Redesigning a nanobody against bacterial chorismate mutase

Target, bacterial chorismate mutase: MLFGIRGATTVVANTQEQILAETKKLLQALFTANGIDIASPEHTLVSIIFTTTPDLNAEFPAKAARLLGLTQVPLLGCVETAVPHGLSLCIRVLIHAYLPEGTKVKHIYLNEAAQLRPDWQA

Starting nanobody, numbered sequentially along the chain: EVQLVESGGGVVQPGGSLRLSCAASGFTLSKRASYWYRQAAGIERELIASIWSNGETGYVDSVKGRFTISRDNSENTMYLQMNSLRAEDTGLYYCAAFEPGTGDDDYGEHYWGQGTLVTVSS

Here is the predicted structure of the unmutated complex.
């Protein structure tokens, strides 16, 4: 059955190292929490969409997925609307994946992004 | 009433030091992600340092090792210690704090100070 899985995190600074490290942590947490085995992803992972707040331009978050070995999964990166009041230094993801029927999807919000959805606390 | 007030700006020689203060009233600063931004003439405002609610800190490469963000929770005040100042550090320095939205899964808002001017010149 096809599911949408949400995640978000923040970095402490707009650097390549921070963007890659925190995106990797977020993806690994999402895969672990939802039972996704990335060794054979082509039958489970349909797509991953990444967004960043406009203050993040030091690296593409999707590169973290490629470094995890997701070279055949469609990946798309976008910049978010420059809303001046929004959370700074934020990376958001949307995963589309096939999971067993009846699965309760686990959305993962890390770092300062955890304050966005306290009802989805992981 | 929510307020952020910066102070400590001034004129300093290259290689000198300044400490900026950001006093918060109307909310608890330690419960928020908080930031220092700077804006040089003709350039967009740049986030340069962050301190998260858990006390974790981060810096852009141009200031790392020279600037230190800190927080005094008893005074509800955030600081930026600026050492080894350079001409390119000249600008208007702003503090900001993030207020999470209730029931909004991706948004909140920033509170902003009005800025304090730092001039590095011989």
């Amino acid at each position: 059955m096809l599911f949408g899985i949400r995640g978000a995190t923040t970095v402490v600074a707009n650097t390549q190292e921070q963007i890659l490290a925190e995106t990797k942590k977020l993806l690994q947490a999402l895969f672990t929490a939802n039972g996704i085995d990335i060794a054979s992803p082509e039958h489970t992972l349909v797509s991953i969409i990444f967004t960043t707040t406009p203050d993040l331009n030091a690296e593409f978050p999707a590169k973290a997925a490629r470094l995890l070995g997701l070279t055949q999964v469609p990946l798309l990166g976008c910049v978010e609307t420059a809303v001046p009041h929004g959370l700074s230094l934020c990376i958001r993801v949307l995963i589309h994946a096939y999971l067993p029927e009846g699965t309760k999807v686990k959305h993962i919000y890390l770092n300062e992004a955890a304050q966005l959805r306290p009802d989805w606390q992981a | 009433e929510v307020q952020l007030v910066e102070s400590g700006g001034g004129v300093v020689q290259p290689g000198g030091s300044l400490r900026l203060s950001c006093a918060a009233s109307g909310f608890t600063l330690s419960k928020r992600a908080s930031y220092w931004y700077r804006q040089a003439a003709g350039i967009e405002r740049e986030l340069i340092a962050s301190i998260w609610s858990n006390g974790e800190t981060g810096y852009v490469d141009s200031v790392k090792g020279r600037f230190t963000i800190s927080r005094d929770n008893s005074e509800n005040t955030m600081y930026l210690q600026m050492n080894s100042l350079r001409a390119e550090d000249t600008g208007l320095y702003y503090c900001a704090a993030f207020e999470p939205g209730t029931g909004d899964d991706d948004y909140g808002e920033h509170y902003w100070g009005q800025g304090t001017l730092v001039t590095v010149s011989s």

All structures were predicted, and every binding outcome was computed from their interfaces rather than measured.

Trial 1. The swaps W52I in CDR2 and P100V in CDR3 decreased predicted affinity relative to the starting design. Binder Trp52 had spread its ring across target Thr10, Val11, Val12, Asn111 and Glu112, while Pro100 had rested against target Gln115. The variant could not be placed reliably on the target, so its contacts were unknown and neither swap could be singled out. The starting design remained the current lead.

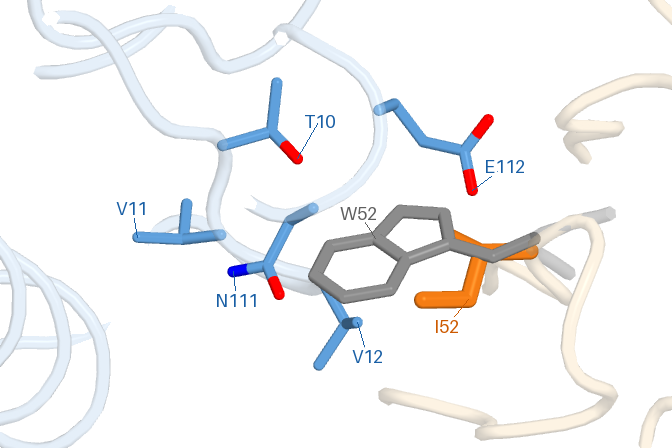
W52I beside target Thr10, Val11, Val12, Asn111 and Glu112, with the old side chain gray, the new one orange and target residues blue. Each close-up shows one of several predicted models, with close polar atoms joined by dashes; the text goes by what most predictions agree on, which may be fewer bonds.

Trial 2. Together, D104Y and G108F in CDR3 were expected to hurt binding. Binder Asp104 had only grazed target Leu116, as had Gly108 target His85 and Gly86. No dependable binding geometry emerged with the new aromatic rings, perhaps because the loop could not accommodate them, and both were dropped.

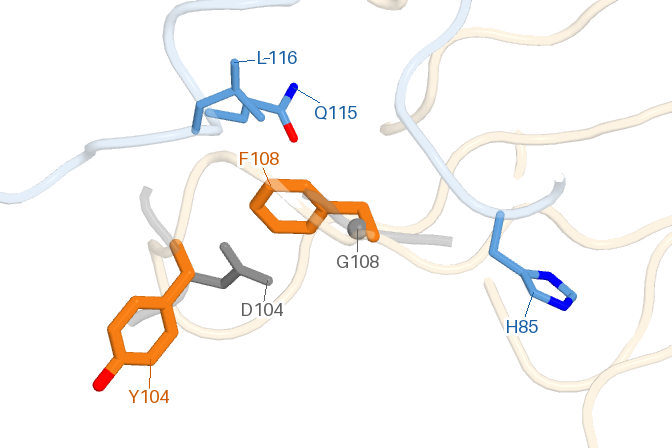
G108F and D104Y with target His85, Gln115 and Leu116.

Trial 3. With F98L and H110N in CDR3, predicted affinity increased greatly. Binder Phe98 had lain against target Gly86, Leu87 and Leu116, whereas the smaller Leu98 met Leu87, Glu112 and Gln115. Asn110 preserved the histidine's hydrogen bonds to target His85, Gly86 and Ser88 and also touched Leu87. Elsewhere, binder Arg32 and Gly101 gained hydrogen bonds to target Gln115, and Ala33 to target Glu112. Binder Pro100 and Asp105 lost their packing, and Asp106 its salt bridge to target Arg92. The loop seemed to have settled into a closer polar fit, and this variant became the current lead.

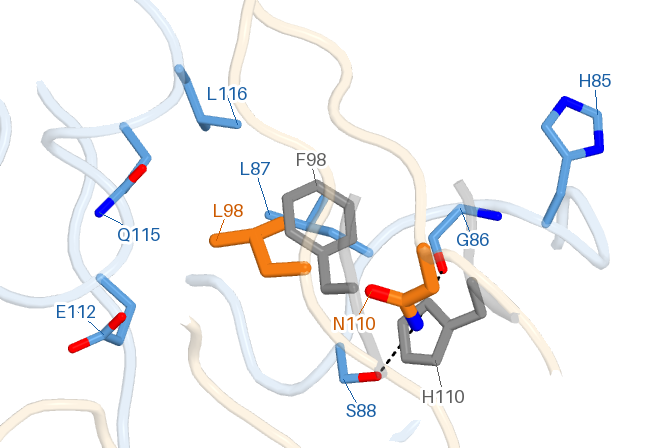
H110N and F98L with target His85 to Ser88, Glu112, Gln115 and Leu116.

Trial 4. On its own, W52L in CDR2 was computed to be unfavorable. Leucine still reached target Val12 and Glu112 but gave up the indole's contacts with Thr10, Val11 and Asn111. Binder Ala33 also lost its backbone hydrogen bond to target Glu112. New packing between binder Trp112 and target His85 apparently did not compensate, and Trp52 stayed.

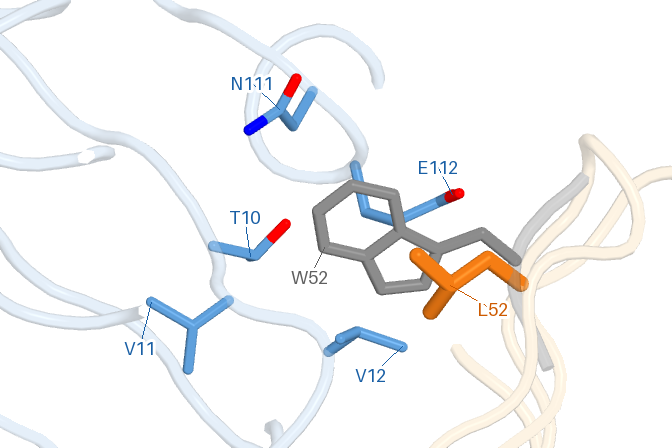
W52L with target Thr10 to Val12, Asn111 and Glu112.

Trial 5. Predicted affinity decreased sharply with L98F and G103L in CDR3. The restored phenylalanine touched target Leu87 and Leu116, leaving Glu112 and Gln115, and Leu103 lost the glycine's backbone hydrogen bond to target Arg117. The hydrogen bonds gained in trial 3 disappeared, while binder Pro100 and Asp106 resumed their earlier contacts. This reversal suggested that residue 98 governed how the loop sat, although G103L could have shared in the loss. Neither swap was kept.

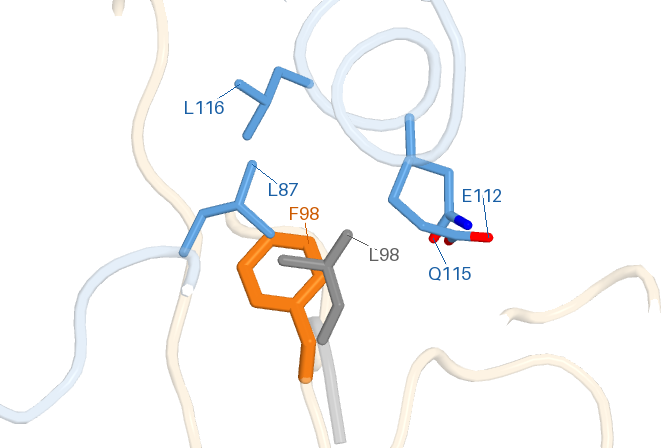
L98F with target Leu87, Glu112, Gln115 and Leu116.

Trial 6. The CDR3 swap D105P was expected to hurt. Aspartate had merely brushed target Leu116 and Arg117, and proline packed against target Tyr109 and Arg117. However, binder Asp106 lost its packing with target Arg117, and binder Tyr107 its backbone hydrogen bond to target Arg92. Proline's constrained backbone may have displaced these neighbors, and the current lead stood.

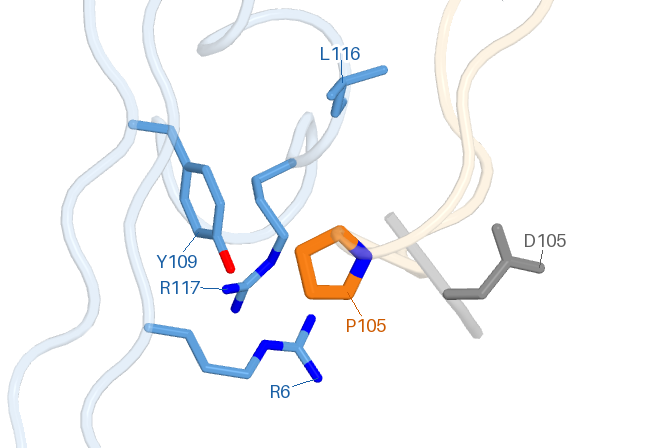
D105P with target Arg6, Tyr109, Leu116 and Arg117, the old binder superimposed on the new pose.

Trial 7. E109Y, also in CDR3, increased predicted affinity. Glutamate had packed against target His85, while tyrosine only skimmed the target loop from Val83 to Leu87. Binder Trp112 gained packing with target His85, and binder Tyr107 lost its backbone hydrogen bond to target Arg92. An uncharged ring may have suited this loop, but the contacts did not clearly explain the gain. The swap was carried forward.

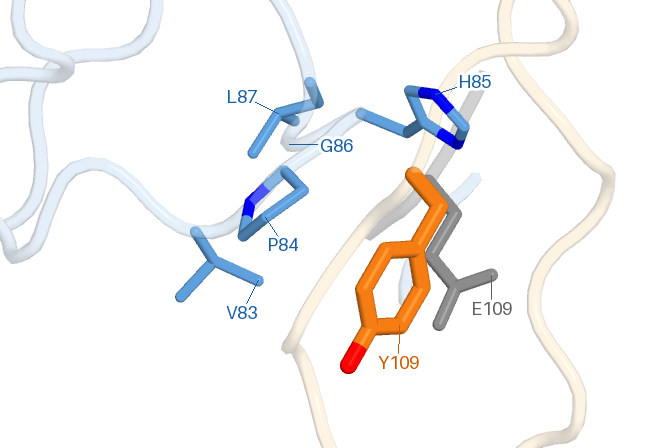
E109Y with target Val83 to Leu87.

Trial 8. Combining G58S in CDR2 with G101V in CDR3 was computed to be strongly unfavorable. Binder Gly58 had made glancing contact with target Val12 and Ala13, and Gly101 had formed a main-chain hydrogen bond with target Gln115. Branched valine may have resisted a backbone shape open to glycine, but no trustworthy complex was obtained to check this or separate the swaps. Both glycines were retained.

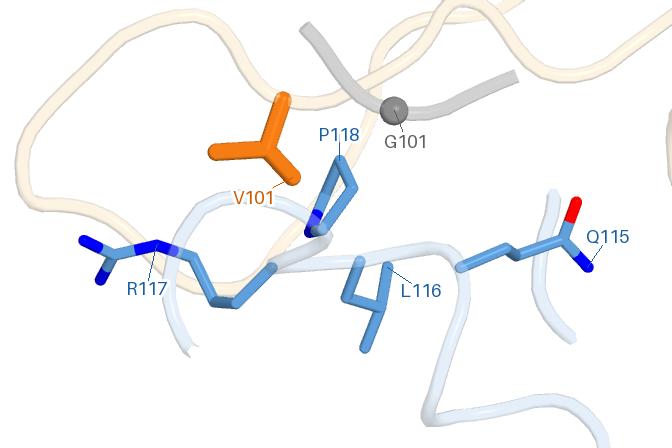
G101V with target Gln115 to Pro118.

Trial 9. Y59I in CDR2 and D106E in CDR3 left predicted affinity essentially unchanged. Binder residue 59 stayed at the fringe, near target Ala13. Like aspartate, Glu106 formed a salt bridge with target Arg6 and hydrogen bonds to target Arg92 and Tyr109. It added a salt bridge to target Arg117 but no longer packed against the tyrosine. This basic patch seemed to accept either acid, and the current lead was kept.

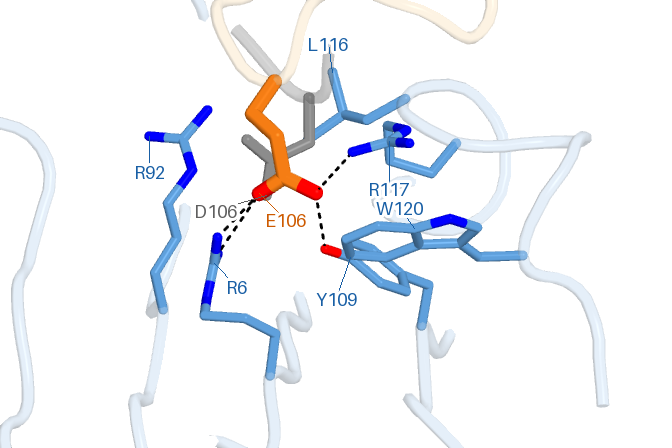
D106E with target Arg6, Arg92, Tyr109 and Arg117.

Trial 10. The pairing of W52D in CDR2 and E99R in CDR3 was expected to help. Of the tryptophan's target partners, Asp52 kept only Val12 and Glu112, and it brought its negative charge close to that glutamate. Binder residue 99 had no persistent target contact before or after, and binder Arg32 lost its hydrogen bond to target Gln115. The contacts did not account for the improvement, and neither swap could be credited alone. Both entered the current lead.

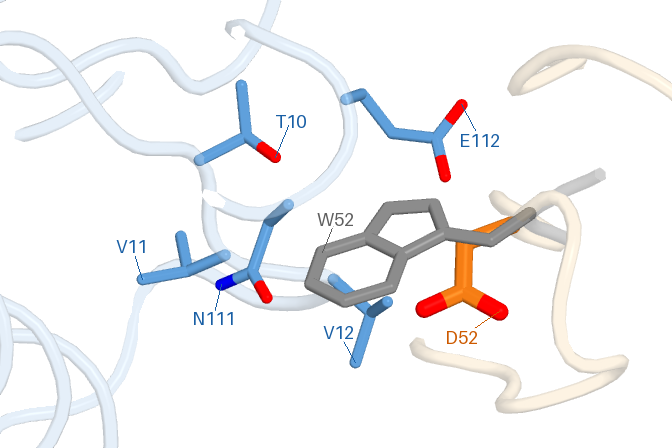
W52D with target Thr10 to Val12, Asn111 and Glu112.

Trial 11. After G103D and D106R in CDR3, predicted affinity decreased. Asp103 lost the glycine's backbone hydrogen bond to target Arg117. Binder Asp106 had engaged target Arg6, Arg92, Tyr109, Leu116 and Arg117, but its replacement scarcely reached Arg92. A positive side chain was probably unwelcome among these arginines, though either swap could have contributed. The pair was discarded.

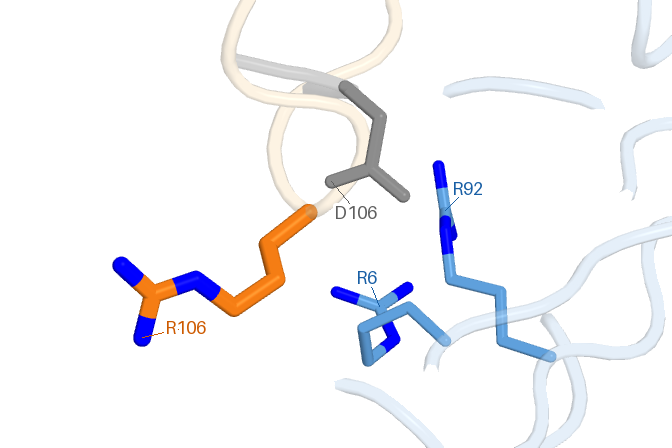
D106R with target Arg6 and Arg92, the old binder superimposed on the new pose.

Trial 12. S53R in CDR2 with Y107F in CDR3 was computed to be about neutral. Binder Ser53 had hydrogen-bonded to target Glu112 through both backbone and side chain. Arginine kept the backbone bond, formed a salt bridge with that glutamate and bonded to the backbone of target Asn111. Binder Phe107 made a backbone hydrogen bond to target Arg92, which the tyrosine had only brushed. These added contacts brought no net predicted benefit, and the swaps were not adopted.

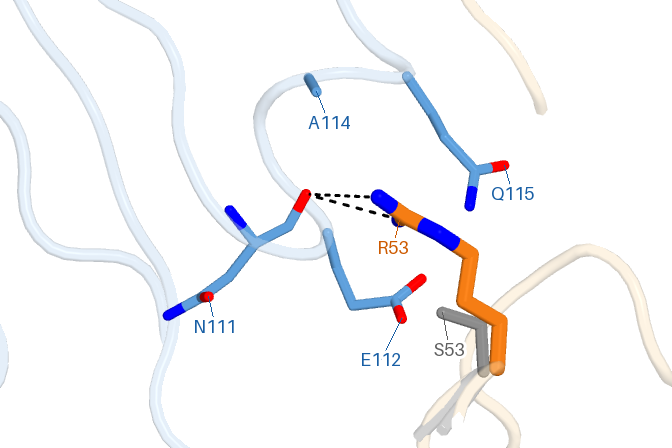
S53R with target Asn111, Glu112, Ala114 and Gln115.

Trial 13. The single CDR2 swap D52Y decreased predicted affinity. Tyrosine removed the like-charge pairing with target Glu112, extended the packing to target Thr10 and Val11, and hydrogen-bonded to Thr10, Val11 and Val12. The richer contacts left the result unexplained, but with binder Arg99 present the predictions preferred aspartate, which stayed.

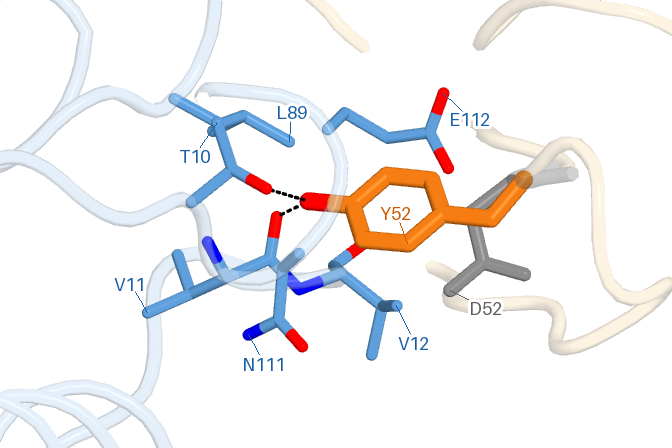
D52Y with target Thr10 to Val12, Leu89, Asn111 and Glu112.

Trial 14. S53Y in CDR2 and D106L in CDR3 were expected to hurt considerably. Tyr53 lay against target Glu112 and kept the backbone hydrogen bond, but lost the one made by serine's hydroxyl. Leu106 gave up the aspartate's network and hardly touched target Arg6 and Arg92. Binder Asp105 took over the bonds to target Arg6, Arg92 and Tyr109, which suggested that the patch attracted a carboxylate even at the cost of shifting the loop. Neither swap was retained.

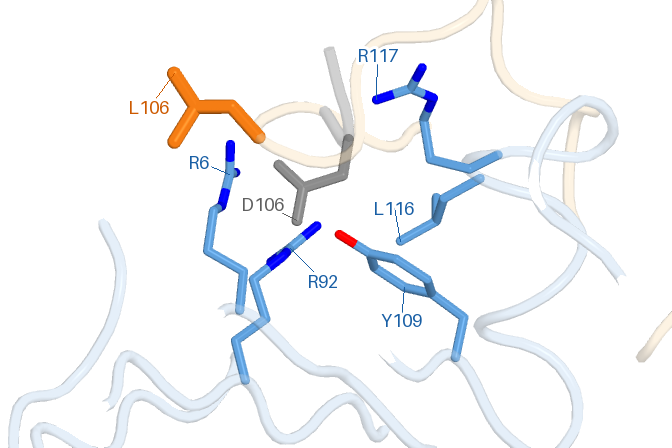
D106L with target Arg6, Arg92, Tyr109, Leu116 and Arg117.

Trial 15. In CDR3, D104G together with Y109E was computed to be unfavorable. Binder residue 104 stayed in faint contact with target Arg117, and Glu109 again packed against target His85 in place of the tyrosine's light contacts. Binder Gly103 lost its backbone hydrogen bond to target Arg117. The outcome agreed with trial 7, although an extra glycine might also have loosened the loop. The current lead was unchanged.

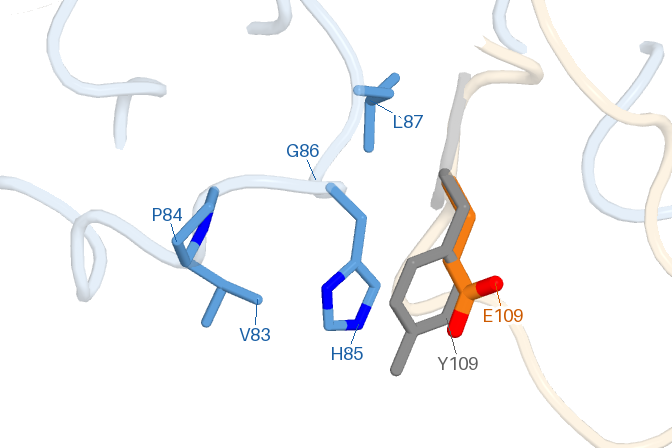
Y109E with target Val83 to Leu87.

Trial 16. With S50F in CDR2 and G108M in CDR3, predicted affinity decreased steeply. Binder Ser50 had hydrogen-bonded to the backbone of target Val12, and Gly108 had paired its main chain with that of target Leu87. The variant had no reliable modelled placement, so crowding at these close approaches was only a plausible cause. Both swaps were rejected.

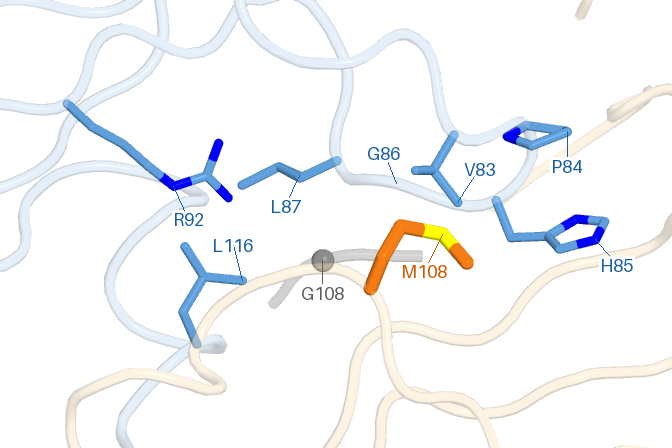
G108M with target Val83 to Leu87, Arg92 and Leu116.

The best design came from trial 10 and carried W52D, F98L, E99R, E109Y and H110N. Its interface was modelled with confidence, and its predicted affinity was far above that of the start.

Final nanobody: EVQLVESGGGVVQPGGSLRLSCAASGFTLSKRASYWYRQAAGIERELIASIDSNGETGYVDSVKGRFTISRDNSENTMYLQMNSLRAEDTGLYYCAALRPGTGDDDYGYNYWGQGTLVTVSS

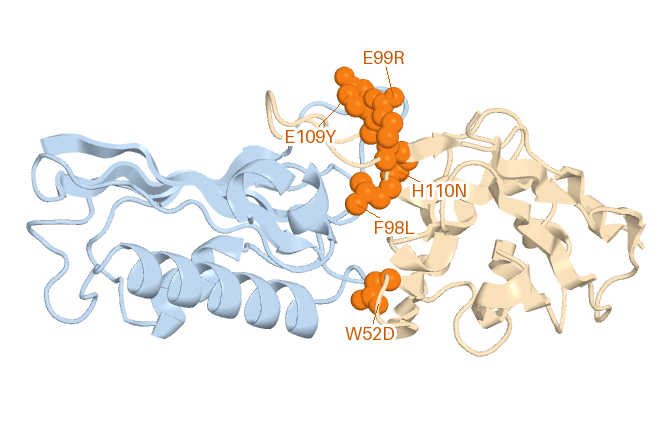
The final complex, with the target pale blue, the binder pale orange and side chains that differ from the start as orange spheres.

Against this target, the predictions favored a CDR3 that lay close enough to bond through its backbone. Binder Gly101, Gly103 and Gly108 met target Gln115, Arg117 and Leu87, respectively. An acid at binder position 106, either aspartate or glutamate, suited the patch around target Arg6, Arg92 and Tyr109. The large gain came jointly from aliphatic Leu98, against target Leu87, Glu112 and Gln115, and polar Asn110, along target His85 to Ser88. Tyrosine was preferred to glutamate at binder position 109.

Outside CDR3, binder Tyr35, Tyr37 and Leu47 held target Ser88 and Leu89 but were never varied. Small, polar Ser50 bonded to target Val12, while binder Ala33 and Ser53 engaged target Glu112, with arginine apparently tolerated at 53. Binder Asp52 and Arg99 were favored as a pair, for reasons the contacts did not reveal.

The predictions argued against leucine or tyrosine at binder position 52 and proline at 105. On the evidence of paired swaps, they also discouraged replacing the CDR3 glycines, putting aromatic bulk at 50 or 53, and placing a basic or hydrophobic residue at 106. Extra contacts alone did not ensure higher predicted affinity, and the favored designs kept the loop's close backbone fit and its acidic anchor.